The starting design was a nanobody of 122 residues, modelled against a Nudix hydrolase domain-containing protein from Dothideomycetes, where it lay across a helix and the neighbouring loops. All structures and binding changes described here were predicted by computation, and none was measured.

Target sequence: MTEAERPKIGVGVIIHDNAGNIVMGERAGSHGAGTLQCPGGHLEYGESFAETAAREVLEETGLEVGNIKFLTATNDVFGEGKHYVTIFVTCTITGDNKTPMPMEPHKCAAWSWIPWTQMWAWAGEQAKAEQEGKEVQKNLFLPLVNLWREYPEMKDALVGR

Starting nanobody: EVQLVESGGRLVRTGGSLRLSCAASGRTSDAPYYGWFRQAPGKEREVVAAINVKDGSTWHADFVKGRFTISRDNAKNTVYLQMNSLKPEDTAVYYCAAMTYDKETRRPGQYWGQGTQVTVSS

A model of the two together, with the target as the first chain:
């Protein structure tokens, strides 16, 4: 182990239905437990972003996805020695199964379709509340809040996708 | 090559029980998880239940919860669907599926059996 830790790379997968809805679920058992997330996980040695996305989505939801496109990256300092660069990609379901299943229930017990606009509104509410030291009703996983902070133009990220 | 073979589908009366079997072999015997799907005439295929091989956790669709149970015999590489309290709306072709991951190509795969017909009469 080096004297200084380096950030890890995560891939956050925005699975959308071409109607402005995305797959989200509540995290459990790890950093950010209790917050709402997209499927995703660590970039493994030798993988492309698309390969990571397809693997993590299959493992966590049972969905086969394609049309995987780079969206952006966020710099996510969680504190307590955790720091990730998160690569966000968008994709659609290409397989026969259209139902996201909680295949790793200890990490996420349920998946739901959430409007992108609702997620975006929650991110904005959370970012403002955190600045003011207030609580919010729905906490998002930090990279989604940072997406809102760093890239306000992504409010319309799914338009035309 | 055929990797999944379903069996056990037949005609049963409303309220009856039936157990489906799915033998996995070759590439599908190492799949991270298996599922049962069904397709009624004129309808899209829908997931019924799934089982995660790593920890044995299961998931069941709400429309079968409490009536159907997925399970797996690790020694036989066989996945089962126990179907109780059957209703006419359960009439469908039932398919076993395996979701695989090829570490060399880094690609997920989805493999399907040929299906087995379940018919529930009133």
């Amino acid at each position: 182990m080096t004297e200084a830790e380096r950030p890890k790379i995560g891939v956050g997968v925005i699975i959308h239905d071409n109607a402005g809805n995305i797959v989200m679920g509540e995290r459990a058992g790890s950093h950010g437990a209790g917050t709402l997330q997209c499927p995703g996980g660590h970039l493994e040695y030798g993988e492309s972003f698309a390969e990571t996305a397809a693997r993590e989505v299959l493992e966590e939801t049972g969905l086969e996805v394609g049309n995987i496109k780079f969206l952006t990256a966020t710099n996510d300092v969680f504190g307590e020695g955790k720091h990730y660069v998160t690569i966000f990609v968008t994709c659609t379901i290409t397989g026969d199964n259209k139902t996201p299943m909680p295949m790793e229930p200890h990490k996420c017990a349920a998946w739901s379709w959430i409007p992108w606009t609702q997620m975006w509104a929650w991110a904005g509410e959370q970012a403002k509340a955190e600045q003011e030291g207030k609580e919010v009703q729905k906490n998002l996983f930090l990279p989604l809040v940072n997406l809102w902070r760093e890239y306000p133009e992504m409010k319309d990220a799914l338009v035309g996708r | 090559e055929v990797q999944l073979v379903e069996s056990g589908g037949r005609l049963v009366r409303t309220g009856g029980s039936l157990r489906l079997s799915c033998a996995a072999s070759g590439r599908t015997s190492d799949a991270p998880y298996y599922g049962w799907f069904r397709q009624a005439p004129g309808k899209e295929r829908e997931v019924v239940a799934a089982i995660n091989v790593k920890d044995g956790s299961t998931w069941h669709a709400d429309f079968v919860k409490g009536r159907f149970t997925i399970s797996r015999d690790n020694a036989k590489n066989t996945v089962y669907l126990q179907m109780n309290s059957l209703k006419p709306e359960d009439t469908a072709v039932y398919y076993c599926a395996a979701m695989t991951y090829d570490k060399e190509t880094r690609r997920p795969g989805q493999y399907w059996g040929q299906g087995t017909q379940v018919t529930v009469s009133s």

Residues are numbered sequentially along each chain, without an antibody numbering scheme.

The binder's CDR3 covered the target helix, with Met99 against Leu58, Tyr101 against Arg55, and Pro108 over Ala54 and Leu58. Binder Arg106 lay along target Gly46, Glu47 and Glu51, forming a hydrogen bond to the Gly46 backbone and a salt bridge with Glu51.

The rest of the interface followed the target loop from Asp96 to Pro105. From the binder's framework, Trp112 met Asp96, Phe37 met Asn97, and Val47 met Thr99 and Met101. Tyr33 of CDR1 and Ala50, Asn52, Ser57 and Trp59 of CDR2 lined the stretch from Thr99 to Pro105.

The Tyr33His form of the binder was predicted to grip the target far less tightly than the starting design. Tyr33 had rested on target Met103. With histidine there, the nanobody could not be placed reliably, so there were no new contacts to explain the loss. The starting design remained the running best.

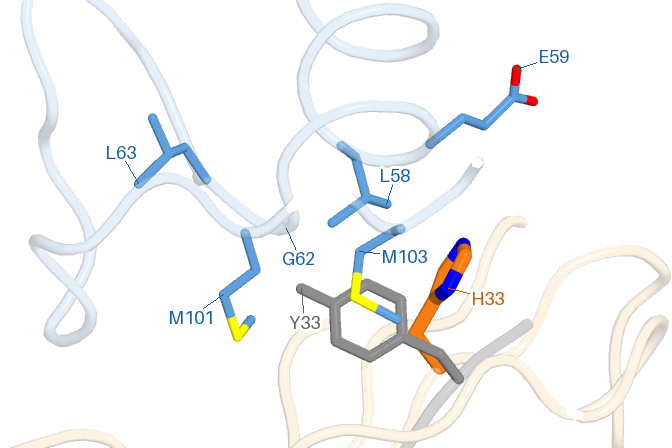
Tyr33His laid onto the earlier design's pose, with the old side chain gray, the new one orange, and target residues including Leu58, Glu59 and Met103 blue. Only one of the repeated predictions is pictured each time, with dashes for its possible hydrogen bonds; a bond that most other predictions lack is treated as absent in the text.

Let's talk about Trp59Tyr. It made little difference to predicted binding. In CDR2, Trp59 had covered target Thr99, Met101 and Pro102, and tyrosine kept Met101 and Pro102 while giving up Thr99. A smaller aromatic ring apparently did much the same job. The swap was not kept.

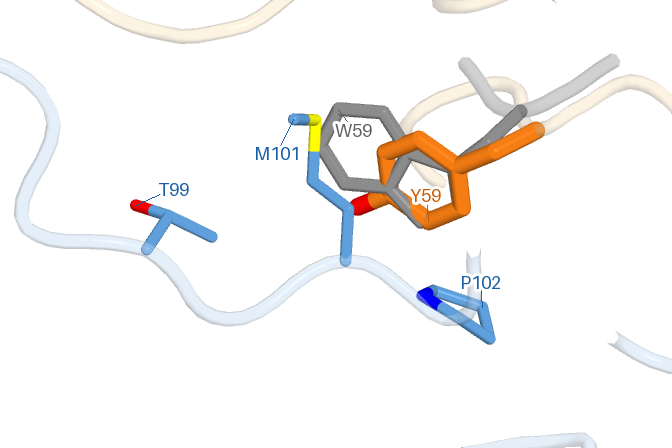
Trp59Tyr beside target Thr99, Met101 and Pro102.

With Trp59Met in place, the prediction left the running best as by far the better binder. The tryptophan's contacts with target Thr99, Met101 and Pro102 gave way to a complex with no dependable arrangement. Methionine is hydrophobic but flexible, so it may have offered the loop too poorly defined a surface, though no contacts were available to confirm this.

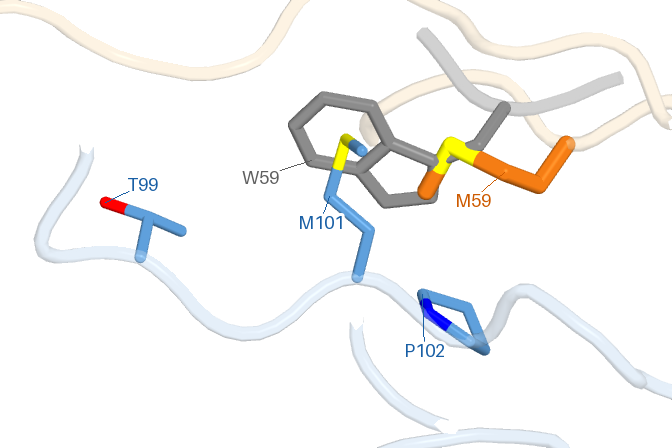
Trp59Met with target Thr99, Met101 and Pro102.

The Gln110Glu mutant was computed to hold the target more tightly. In CDR3, Gln110 had only grazed target Glu64, Gly95, Asp96 and Asn97. Glutamate settled against Gly95 and hydrogen-bonded to the backbone of Asp96 and Asn97, while binder Tyr101 gained contact with target Leu58.

Charge alone would have argued against this swap, since target Glu64 and Asp96 lay close by. A carboxylate is a good acceptor for backbone NH groups, however, and those bonds probably outweighed the repulsion. This mutant became the running best.

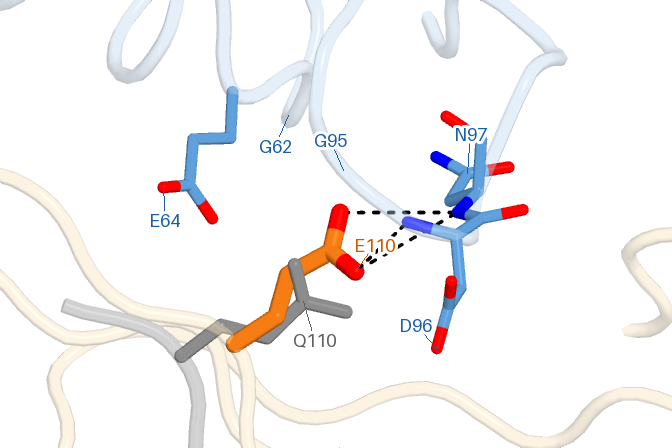
Gln110Glu among target Glu64, Gly95, Asp96 and Asn97.

Consider Arg106Lys, which left modelled binding about where it was. Lysine kept the hydrogen bond to the target's Gly46 backbone and still touched Glu51, but lost the salt bridge and the Glu47 contact. Binder Pro108 also traded target Leu58 for Glu64. That particular salt bridge seemed dispensable when a long, positive side chain still reached Gly46. Arginine was retained.

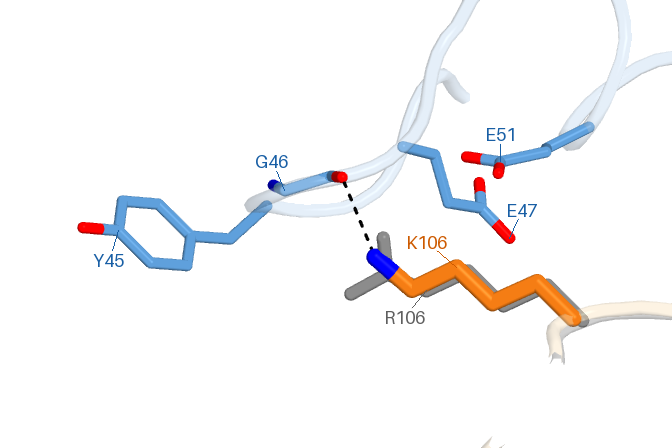
Arg106Lys near target Gly46, Glu47 and Glu51.

Set against Trp59Asp, the running best was expected to be the better binder. By now Trp59 leaned only on target Pro102, as did the aspartate, and binder Tyr33 gained a hydrogen bond to the target's Glu59 backbone. The contacts therefore did not explain the decline. One possibility is that a small, charged group was costly to strip of water beside a nonpolar proline.

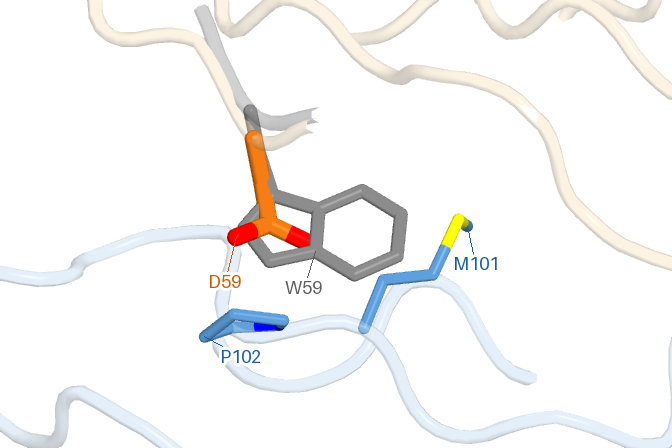
Trp59Asp beside target Met101 and Pro102.

The Arg106Gln form had a weaker predicted grip on the target. Glutamine still touched target Glu51, but the salt bridge, the Glu47 contact and the bond to the Gly46 backbone were gone. Binder Pro108 picked up target Glu64. Unlike lysine, glutamine preserved neither the positive charge nor the backbone bond, and either could have mattered in this acidic patch.

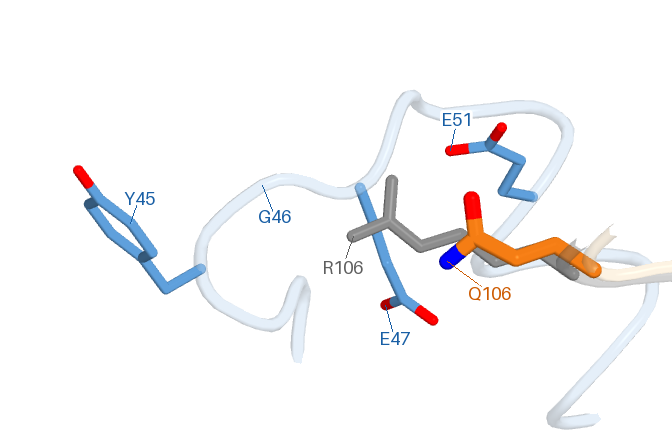
Arg106Gln with target Gly46, Glu47 and Glu51.

Now take Trp59Ile. It left computed binding essentially unchanged. Where tryptophan had touched target Pro102, isoleucine touched both Met101 and Pro102, so an aromatic ring did not appear necessary. Isoleucine is branched and less flexible than methionine, which suggests that a firm, nonpolar surface was what counted, although methionine had been tried before Glu110 was present. Trp59 stayed.

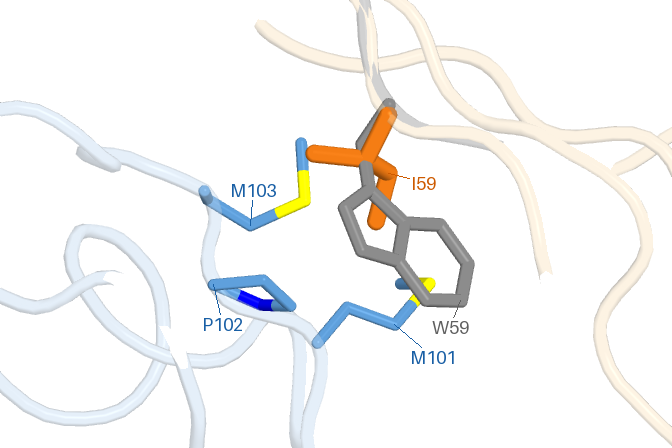
Trp59Ile against target Met101, Pro102 and Met103.

When Ala50Tyr was introduced, the running best remained the stronger binder in the prediction. The small CDR2 alanine had touched target Met103. Tyrosine spread over Met101, Pro102 and Met103 and hydrogen-bonded to the backbone of Pro102 and Met103. These richer contacts did not account for the loss, but the large ring may have crowded a place where the loop already fitted closely.

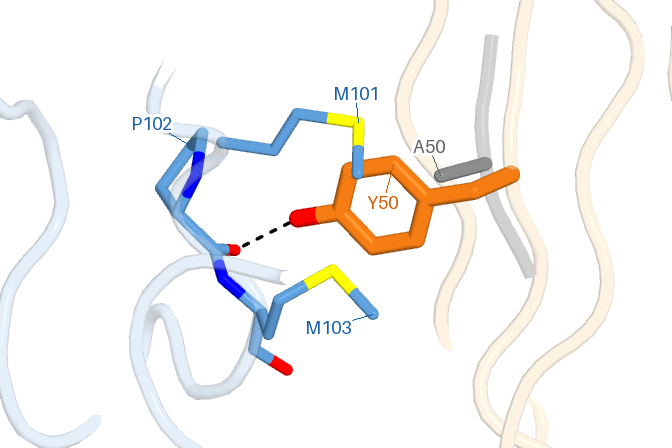
Ala50Tyr beside target Met101, Pro102 and Met103.

The Thr105Asn mutant was predicted to grip the target about as tightly as the running best. This CDR3 threonine had merely brushed target Glu51, and asparagine made no lasting contact. Exchanging small polar residues at the rim of the interface seemed to matter little, and the swap was dropped.

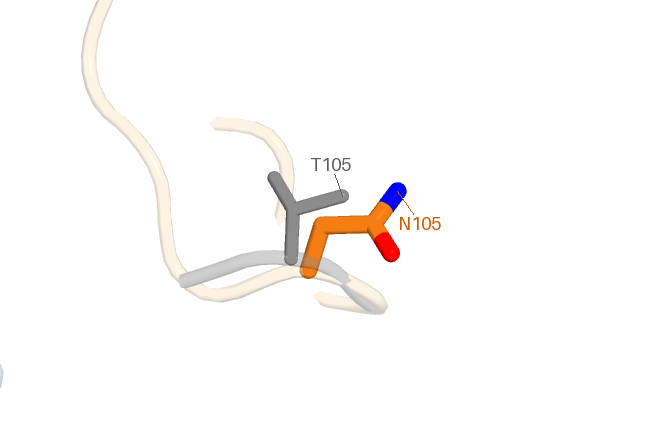
Thr105Asn, with no target residue close enough to be drawn.

Let's turn to Arg106Thr. It hurt predicted binding. Threonine touched target Glu51 and hydrogen-bonded to it, but lacked arginine's salt bridge and its reach to Gly46 and Glu47. Elsewhere, binder Glu110 lost its bond to the target's Asn97 backbone, and binder Tyr33 gained one to the Glu59 backbone. As with glutamine, a shorter, neutral side chain appeared a poor substitute for a long, positive one.

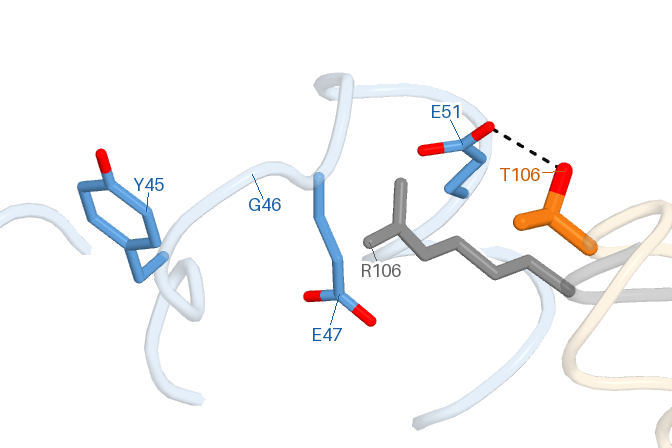
Arg106Thr near target Gly46, Glu47 and Glu51.

Compared with Glu110His, the running best was computed to be a far better binder. Histidine touched target Glu64 and bonded to the Gly62 backbone, abandoning glutamate's hold on Gly95, Asp96 and Asn97. Binder Tyr101 also lost target Leu58. There were gains, including a salt bridge from binder Arg45 to target Asp96 and contact between binder Met99 and target Met101, but they did not compensate. Glutamate's backbone bonds seemed worth much more than relief from like charges.

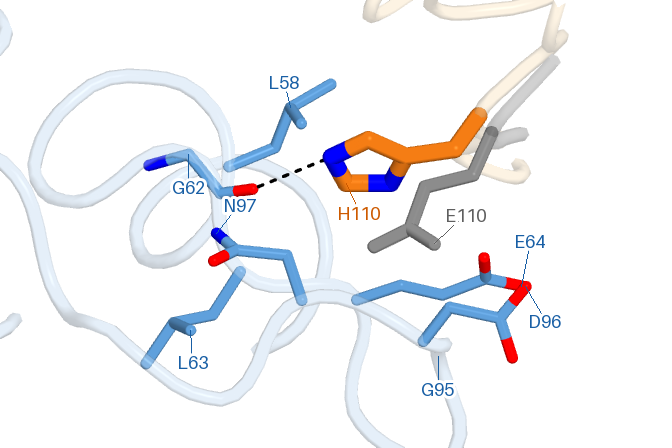
Glu110His among target Gly62, Glu64, Gly95, Asp96 and Asn97.

The Tyr101Glu form was modelled as holding the target far less tightly. In CDR3, Tyr101 had lain against target Arg55 and Leu58, whereas the mutant had no trustworthy placement. Glutamate might have been expected to pair with Arg55, but it removed a broad packing surface and brought negative charge toward target Glu47 and Glu51. Either effect could have contributed.

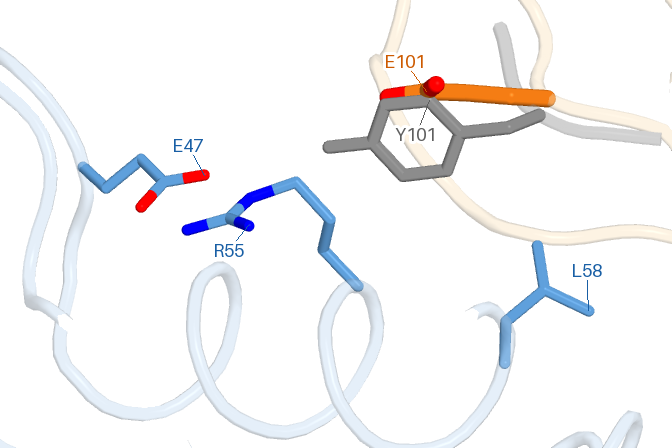
Tyr101Glu laid onto the earlier design's pose, with target Glu47, Arg55 and Leu58.

Consider Asn52Phe, which weakened predicted binding. In the running best, this CDR2 asparagine made only light contact with target Met103, and phenylalanine found no stable partner. Binder Tyr33 gained a bond to the target's Glu59 backbone. Asn52 had bonded to the Met103 backbone in the starting design, so the swap may have replaced a useful polar group with unused bulk.

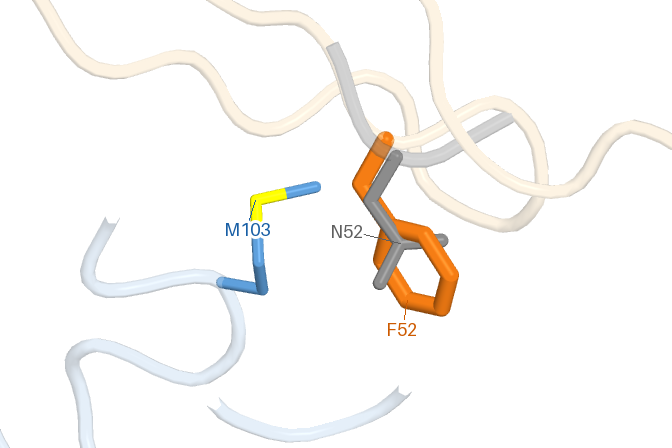
Asn52Phe beside target Met103.

With Tyr33His made on the design carrying Glu110, the running best was outperformed in predicted binding. Histidine kept tyrosine's contact with target Met103 and added hydrogen bonds to the backbone of Leu58 and Glu59, while binder Pro108 gained target Glu64. The compact ring probably put its nitrogens within reach of the helix backbone.

The same swap had fared far worse on the starting design, which differed only at position 110. Glu110 may have steadied the complex enough for histidine to find these partners. The mutant carrying both swaps became the running best.

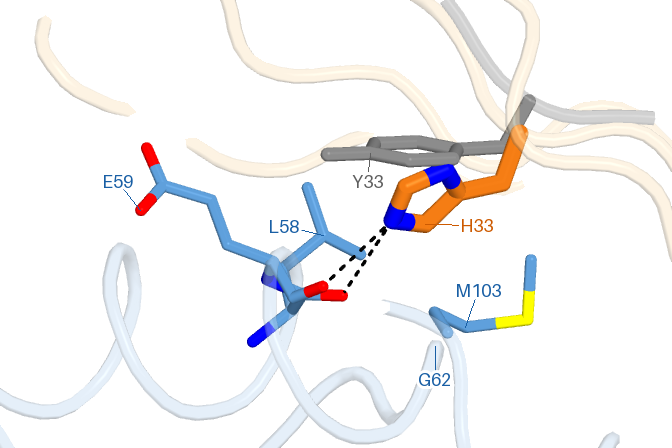
Tyr33His with target Leu58, Glu59, Gly62 and Met103.

The Pro32Val form was expected to grip the target more tightly. Pro32 in CDR1 had made no persistent contact, whereas valine rested against target Leu58 and Glu59. The added nonpolar contact with the helix was the likely benefit, although removing proline may also have let the binder's loop adjust. Val32 was carried forward with His33 and Glu110.

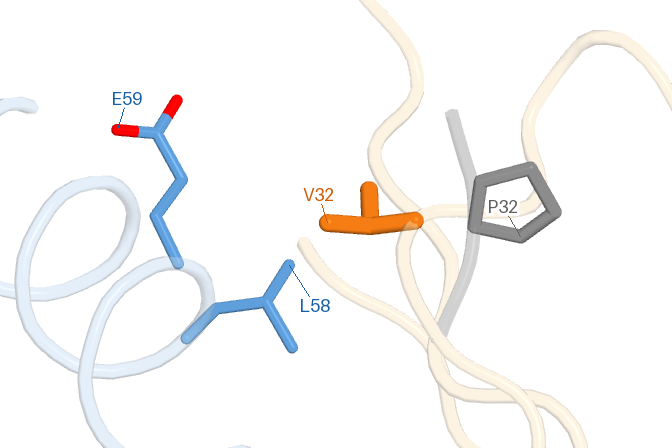
Pro32Val beside target Leu58 and Glu59.

Let's look at Val32Phe. It hardly changed computed binding. Phenylalanine met target Leu58 and Glu59 just as valine had, suggesting that a modest hydrophobic side chain already covered the useful surface. Valine stayed.

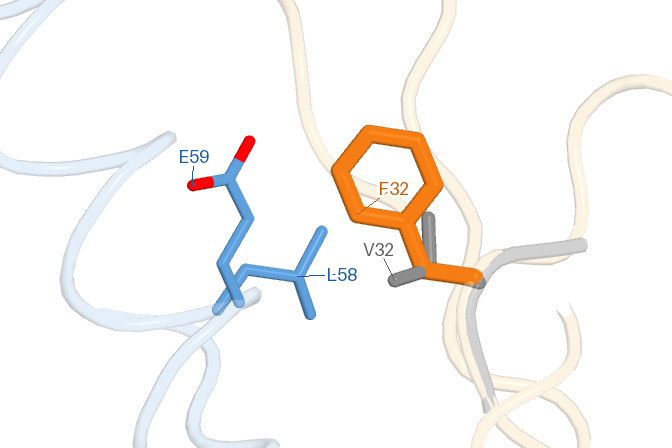
Val32Phe beside target Leu58 and Glu59.

With Tyr101Arg in place, the running best was about matched as a predicted binder. Arginine gave up target Leu58 but stayed against Arg55, despite their like charges, and formed a salt bridge with Glu47. Binder His33 gained packing against target Leu58, while binder Arg106 lost its packing against Gly46. Gains and losses appeared to cancel, and Tyr101 was retained. Together with the glutamate mutant, this suggested that the site tolerated positive charge much better than negative.

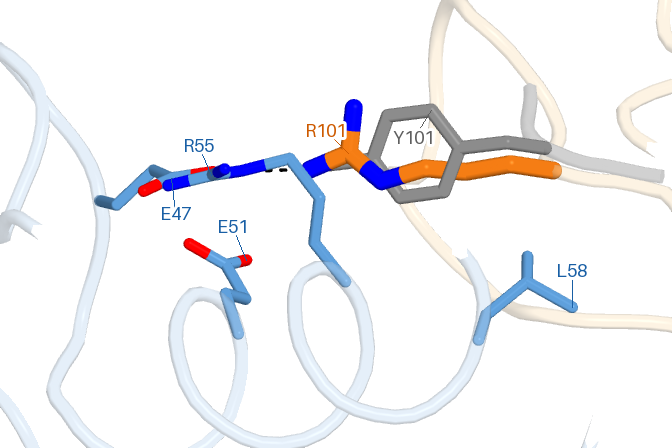
Tyr101Arg among target Glu47, Glu51, Arg55 and Leu58.

The best design overall carried Pro32Val, Tyr33His and Gln110Glu. It was predicted to bind far better than the starting design, and its interface was modelled with confidence.

Final nanobody: EVQLVESGGRLVRTGGSLRLSCAASGRTSDAVHYGWFRQAPGKEREVVAAINVKDGSTWHADFVKGRFTISRDNAKNTVYLQMNSLKPEDTAVYYCAAMTYDKETRRPGEYWGQGTQVTVSS

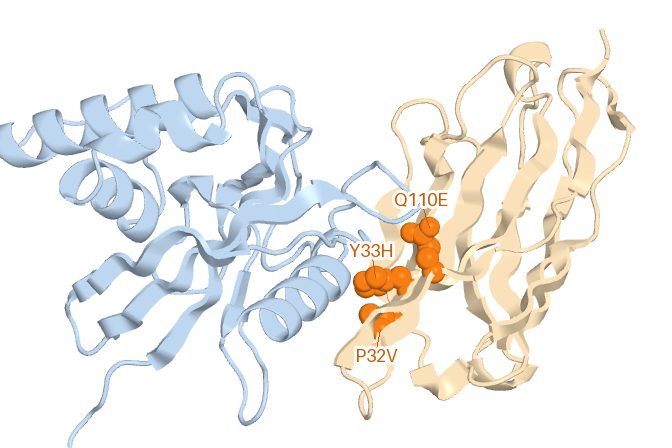
The whole final complex, with the target pale blue, the binder pale orange, and the side chains that differ from the start as orange spheres.

For this target, the predictions favored a binder that hydrogen-bonded to exposed backbone. Binder Glu110 did so at target Asp96 and Asn97, and with it present, His33 did so at Leu58 and Glu59. At binder position 106, a long, positive side chain, arginine or lysine, reached target Gly46 beside the acidic Glu47 and Glu51. Around these anchors, the predictions favored valine or phenylalanine at binder position 32, tyrosine or arginine at 101, and tryptophan, tyrosine or isoleucine at 59. They disfavored glutamine or threonine at 106, histidine at 110, glutamate at 101, aspartate or methionine at 59, and the large aromatic rings tried in place of Ala50 and Asn52.